Mutating a nanobody against a carrier domain

The target is a carrier domain-containing protein from a Rhodothermaceae bacterium, and the sequence used may be just one domain of it.

Target sequence: MATTEQRFQSLLEQHLGISDPDAINSSASDLGINSVDAVSFLKEVCNEFNVNITPEDAVNLGSMRAVVDHIEAGG

Starting nanobody (VHH): QVQLVESGGGLVQAGGSLRLSCAASGITVSDDYMAWYRQDPGKQRALVARISIDGSTEYDDSVKGRFTISRDNAKNTVHLQMNSLKPEDTAVYYCNAISLERWEIYWGQGTQVTVSS

Backbone model:
Amino acid sequence: MATTEQRFQSLLEQHLGISDPDAINSSASDLGINSVDAVSFLKEVCNEFNVNITPEDAVNLGSMRAVVDHIEAGG
Amino acid sequence: QVQLVESGGGLVQAGGSLRLSCAASGITVSDDYMAWYRQDPGKQRALVARISIDGSTEYDDSVKGRFTISRDNAKNTVHLQMNSLKPEDTAVYYCNAISLERWEIYWGQGTQVTVSS
């Protein structure tokens, strides 16, 4: 059974081509993800997990790790 | 390093117009979510208008048809055209930027808009 973190990492690989297993602990800029790709990726995250996370929500959470933790807690 | 500087506020008669400007440095306004918020005394800031990266816009119901948010990418500036102003529009207006690339929210210092009857 895939964890939330594993499913999130699969989205990174599928949509952004990022396969580094520690990617969720890195900043978007360090990974070379521009703002347009980051917004598009956030939309894919929302679709996968059936959640409503705005760009503002994601920023207030502060990291991809925090977004994953938010999703695990039920959104 | 990131700065948002608002201008264009002031005192205006009811029914008049103002054009607010937000000059940005350290970010590119076309790459971020840009917005205008307002703050009434003793209240939290409330969204007035937002323009998304793809150019789509969102407005608070109270300003639809009267206010228009736009970007001038050549000048790296966001505008709020405020028409048919009412005394209820009196507030401090703040420019806001949301960057997912940087994981940051930025605010300007605000500009006062006062609409007299």

The site is mostly helical. One stretch of the target carries S35, V36, A38, V39, L42 and K43, and another carries P55, E56, A58 and V59. Nanobody positions are numbered sequentially along the chain, not by an antibody scheme. All structures and effects described here come from prediction, and none is measured.

At the start, the nanobody's D31, D32 and E101 hydrogen-bond to target S35, while its Y37 and R50 engage target E56. Its Y33, I53, I98, L100, W103 and I105 supply nonpolar packing. Each design is built on and compared with the best one so far, called the reference. All mutations are in the nanobody.

1. Q: What does L100I in CDR3 do? A: Predicted affinity falls. L100 rests on target A38, V39 and P55, whereas the isoleucine design cannot be placed reliably on the target. The two side chains are equally large, but isoleucine branches nearer the backbone, which may suit this nonpolar patch less well.

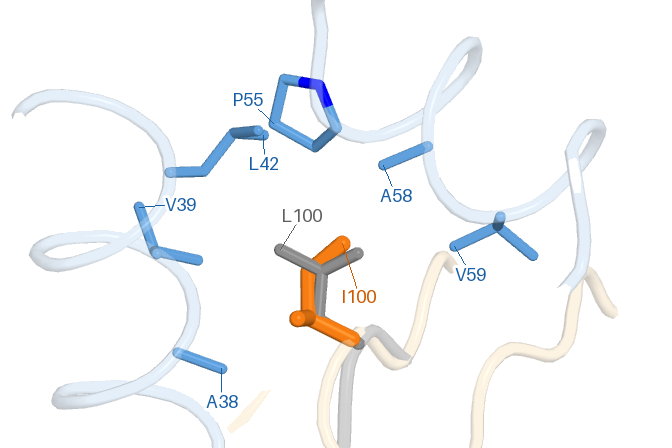
L100I is shown by target A38, V39, L42, P55, A58 and V59, with the old side chain gray, the new one orange and target residues blue. Here and below, any dashes link polar atoms that lie close in one sampled model; the text follows the consensus of the predictions, so the two can differ.

2. Q: How does D32N in CDR1 fare? A: It scores below the reference. D32 hydrogen-bonds to target S35, and with asparagine the binding arrangement becomes uncertain. The amide keeps roughly the same shape without the charge, so the carboxylate may be the better hydrogen-bond acceptor here.

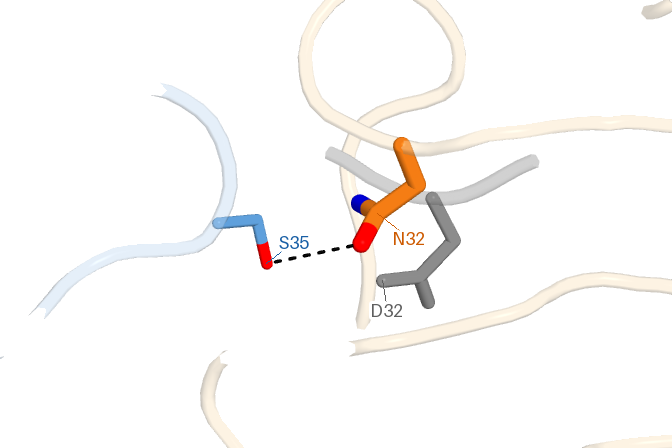
D32N is shown beside target S35.

3. Q: What comes of D31I/W103Q/E104R, spanning CDR1 and CDR3? A: Predicted affinity rises, and this design becomes the reference. D31's backbone hydrogen bond to target S35 goes, and I31 finds no lasting partner. W103 lies across target A58, G62, S63, M64 and V67, while the smaller Q103 sits against V59 and G62 and hydrogen-bonds to the V59 backbone. Position 104 only grazes V59, before and after.

Elsewhere, nanobody S30 and S56 gain hydrogen bonds to target S35 and K43, respectively, and R50 settles against P55. Nanobody I53 and L100 lose target V39, and I98 loses V59. The interface shifts broadly, and this comparison cannot credit any single mutation.

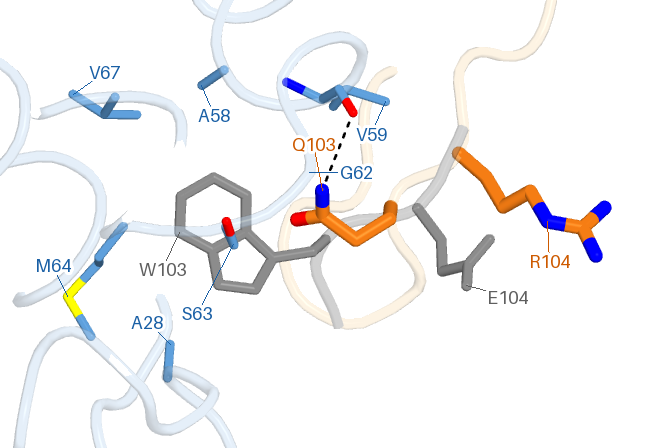
W103Q/E104R is shown with target A28, A58, V59, G62, S63, M64 and V67.

4. Q: What happens with D32K/S52N/L100V, one mutation in each CDR? A: Predicted affinity is far lower. In the reference, D32 bonds to target S35, S52 brushes V39 and L100 leans on A38. The mutant has no dependable placement. Charge reversal at 32 and a shorter side chain at 100 are plausible causes, but neither can be separated from S52N.

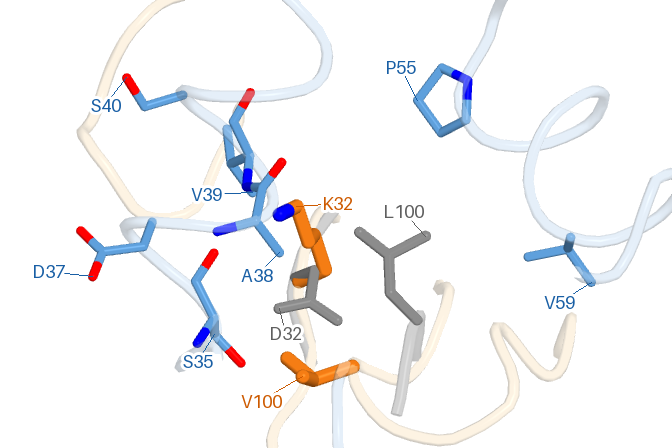
D32K/L100V is laid onto the earlier design's pose, near target S35, D37, A38, V39, S40, P55 and V59.

5. Q: How does I53L in CDR2 compare? A: The predicted effect is negative. I53 sits snugly against target S35 and V36, but leucine makes only glancing contact with them. Moving the branch outward seems to take bulk away from where the target helix can meet it.

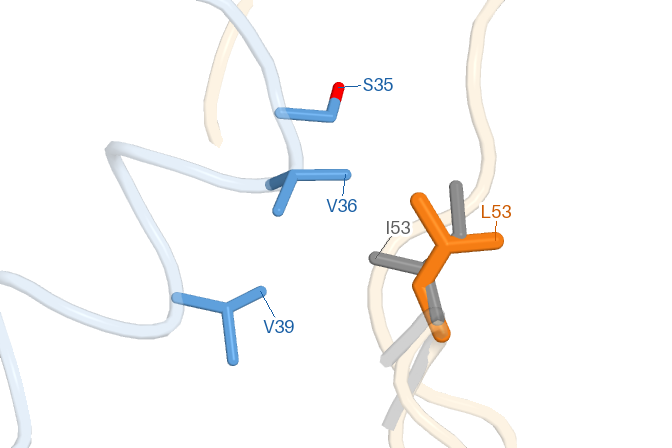
I53L is shown with target S35, V36 and V39.

6. Q: What is the effect of I98V in CDR3? A: Predicted affinity falls sharply. I98 presses against target P55 and E56, and the valine design yields no trustworthy complex. Valine is only one carbon smaller, which suggests that isoleucine's full reach is needed.

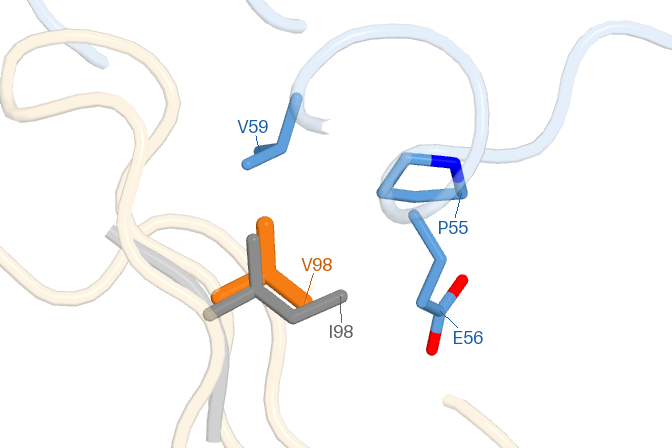
I98V is shown with target P55, E56 and V59.

7. Q: Where does Y33R/I53P/S56E, in CDR1 and CDR2, land? A: It scores far below the reference. Y33 covers target V39 and P55, I53 meets S35 and V36, and S56 bonds to K43. With all of them replaced, the nanobody's position is unresolved. Arginine brings charge to a nonpolar patch and proline may distort CDR2, but the individual contributions are unknown.

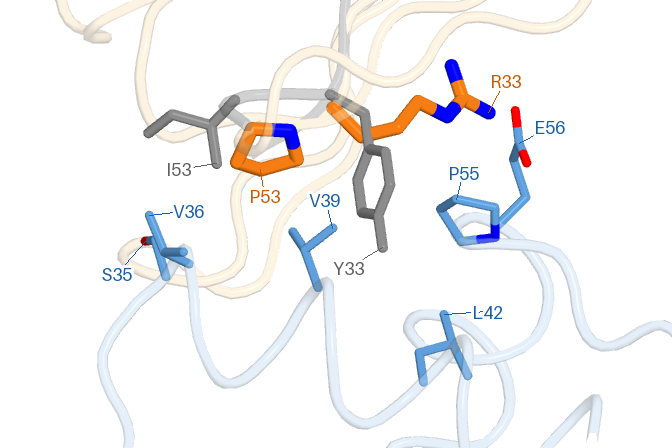
Y33R/I53P is laid onto the earlier design's pose, near target S35, V36, V39, L42, P55 and E56.

8. Q: What does D32S in CDR1 do? A: It is computed to be strongly unfavorable. The reference has D32 bonded to target S35, while the serine design has no reliable docking arrangement. Serine and asparagine can both form hydrogen bonds, yet neither substitutes for aspartate, so polarity alone appears insufficient.

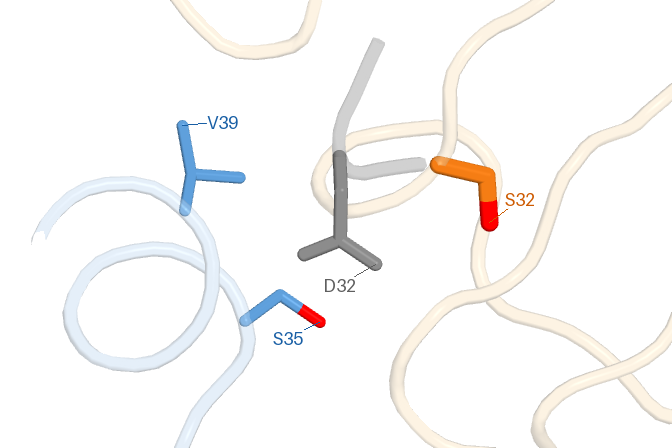
D32S is shown with target S35 and V39.

9. Q: How does I98Y in CDR3 fare? A: Predicted affinity is much lower. In place of I98's packing against target P55 and E56, there is no well-defined complex. The ring may be too bulky. Taken with I98V, this suggests a space closely matched to isoleucine.

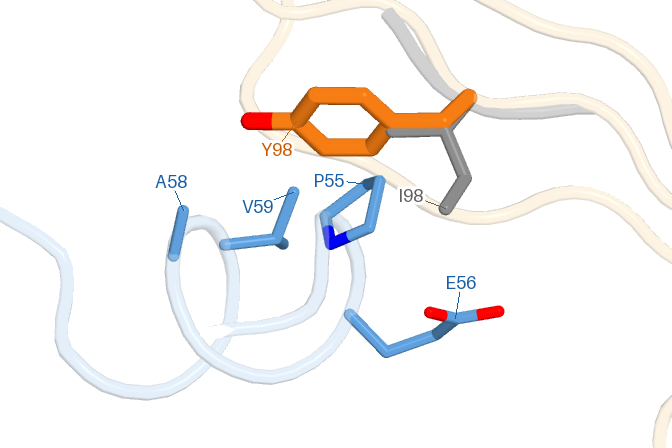
I98Y is laid onto the earlier design's pose, near target P55, E56, A58 and V59.

10. Q: What follows from E101T in CDR3? A: The predicted effect is positive, and the mutation joins the reference. E101 no longer has the steady contacts it makes in the starting design, whereas threonine nestles against target A28. Nanobody L100 also reaches target L42, while Q103 loses its packing on V59. A compact, neutral residue probably fits this edge better than a long, unpaired acid.

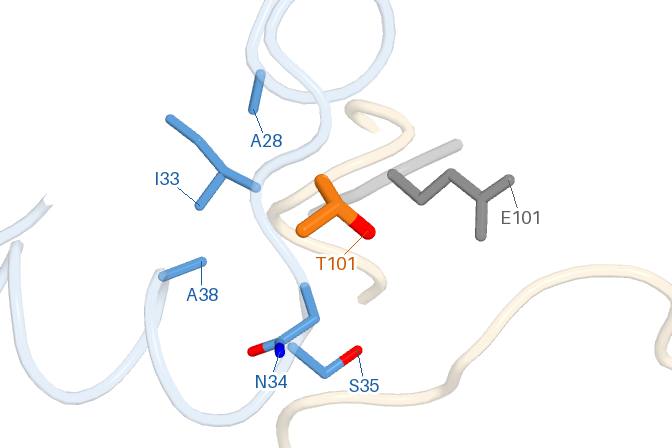
E101T is shown with target A28, I33, N34, S35 and A38.

11. Q: What is the outcome of S30A in CDR1? A: It scores above the reference and is carried forward. S30 hydrogen-bonds to target S35, which alanine merely skims. Meanwhile, nanobody I53 regains its contact with target V39. The serine's bond is apparently dispensable, and closer nonpolar packing nearby may outweigh its loss.

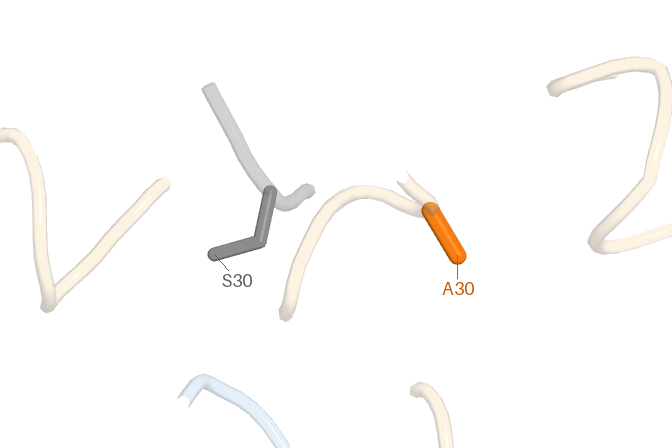
S30A is shown with the old nanobody laid onto the new pose and no target residue close enough to draw.

12. Q: What happens when R104E restores the starting residue in CDR3? A: Predicted affinity is lower. Arginine and glutamate both just brush target V59, so the contacts do not explain the difference. The target has more acidic than basic residues, and longer-range electrostatics may favor arginine.

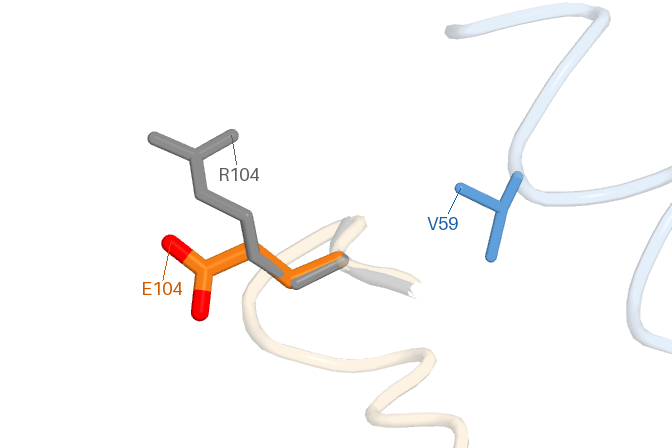
R104E is shown beside target V59.

13. Q: How does Y33W in CDR1 compare? A: Predicted affinity falls steeply. Tryptophan keeps tyrosine's contacts with target V39 and P55 and adds L42, while nanobody L100 picks up target A58. The extra contact brings no predicted benefit, perhaps because the larger ring crowds the middle of the interface.

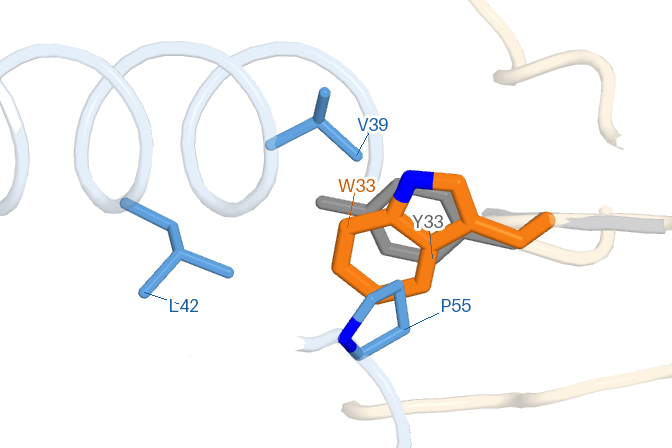
Y33W is shown with target V39, L42 and P55.

14. Q: What does I53Y in CDR2 do? A: The predicted effect is strongly negative. I53 now fits against target S35, V36 and V39, while tyrosine keeps S35 and V36 but misses V39. As with leucine, the likely problem is shape, with isoleucine following this helical surface more closely.

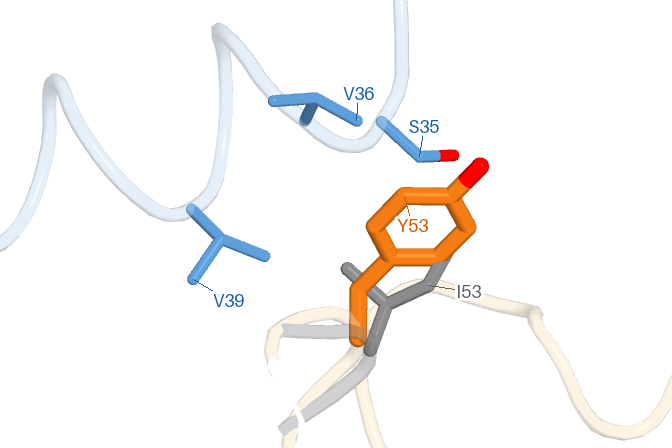
I53Y is shown with target S35, V36 and V39.

15. Q: What happens when I31D restores the starting residue in CDR1? A: The design scores far below the reference. I31 has no consistent target contact, and aspartate does lie against target S35. However, neighboring D32 loses both its hydrogen bond and its packing with S35, and nanobody R50 leaves target P55, although L100 gains V39. Isoleucine may therefore act indirectly, by letting CDR1 present D32 to the target.

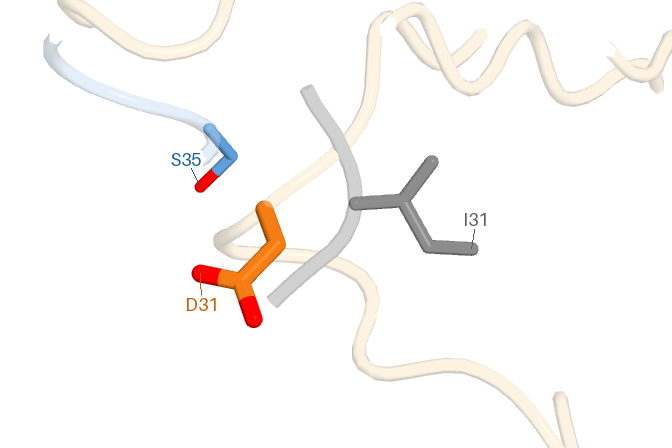
I31D is shown beside target S35.

16. Q: What is the effect of S56D in CDR2? A: It is computed to be unfavorable. The hydrogen bond from S56 to target K43 becomes a salt bridge, usually an attractive exchange. But nanobody D54 already pairs with K43, so another acid close by may add more repulsion and desolvation cost than attraction.

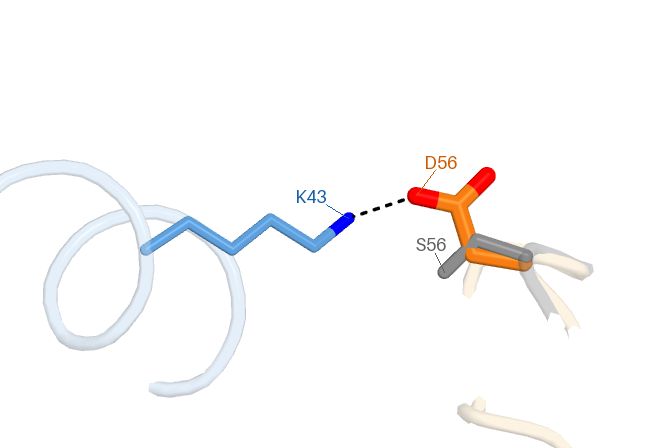
S56D is shown beside target K43.

The best design overall is design 11, which carries S30A/D31I/E101T/W103Q/E104R. Its predicted affinity is far higher than that of the starting nanobody, and its interface is modelled with confidence.

Final sequence: QVQLVESGGGLVQAGGSLRLSCAASGITVAIDYMAWYRQDPGKQRALVARISIDGSTEYDDSVKGRFTISRDNAKNTVHLQMNSLKPEDTAVYYCNAISLTRQRIYWGQGTQVTVSS

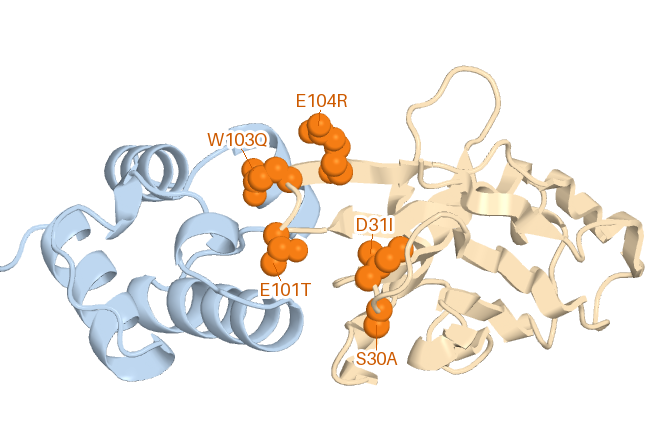
The whole final complex is shown with the target pale blue, the nanobody pale orange and the side chains that differ from the start as orange spheres.

For this target, the predictions favor a closely fitted nonpolar center. Nanobody Y33 covers target V39 and P55, I53 follows S35, V36 and V39, I98 meets P55 and E56, and L100 rests on A38 and P55. Every substitution tried at these positions lowers predicted affinity, alone or in combination. Nanobody R50 and I105 add packing against the target's P55, E56 and V59 stretch, though neither is varied.

Around that center, the favored polar contacts are aspartate at nanobody position 32 for target S35, and neutral S56 alongside D54 for target K43. The unvaried framework residue Y37 bonds to target E56. At the edges, the predictions prefer alanine at 30, isoleucine at 31, arginine at 104 and a compact threonine at 101, which ends up against target N34. Q103 lies by target G62, but its own contribution is never isolated.

The predictions argue against resizing or rebranching the central side chains, removing the charge at 32, and placing acids at 31, 56, 101 or 104. An added contact or salt bridge is not enough to raise predicted affinity, so each mutation is best judged by its effect on the whole interface.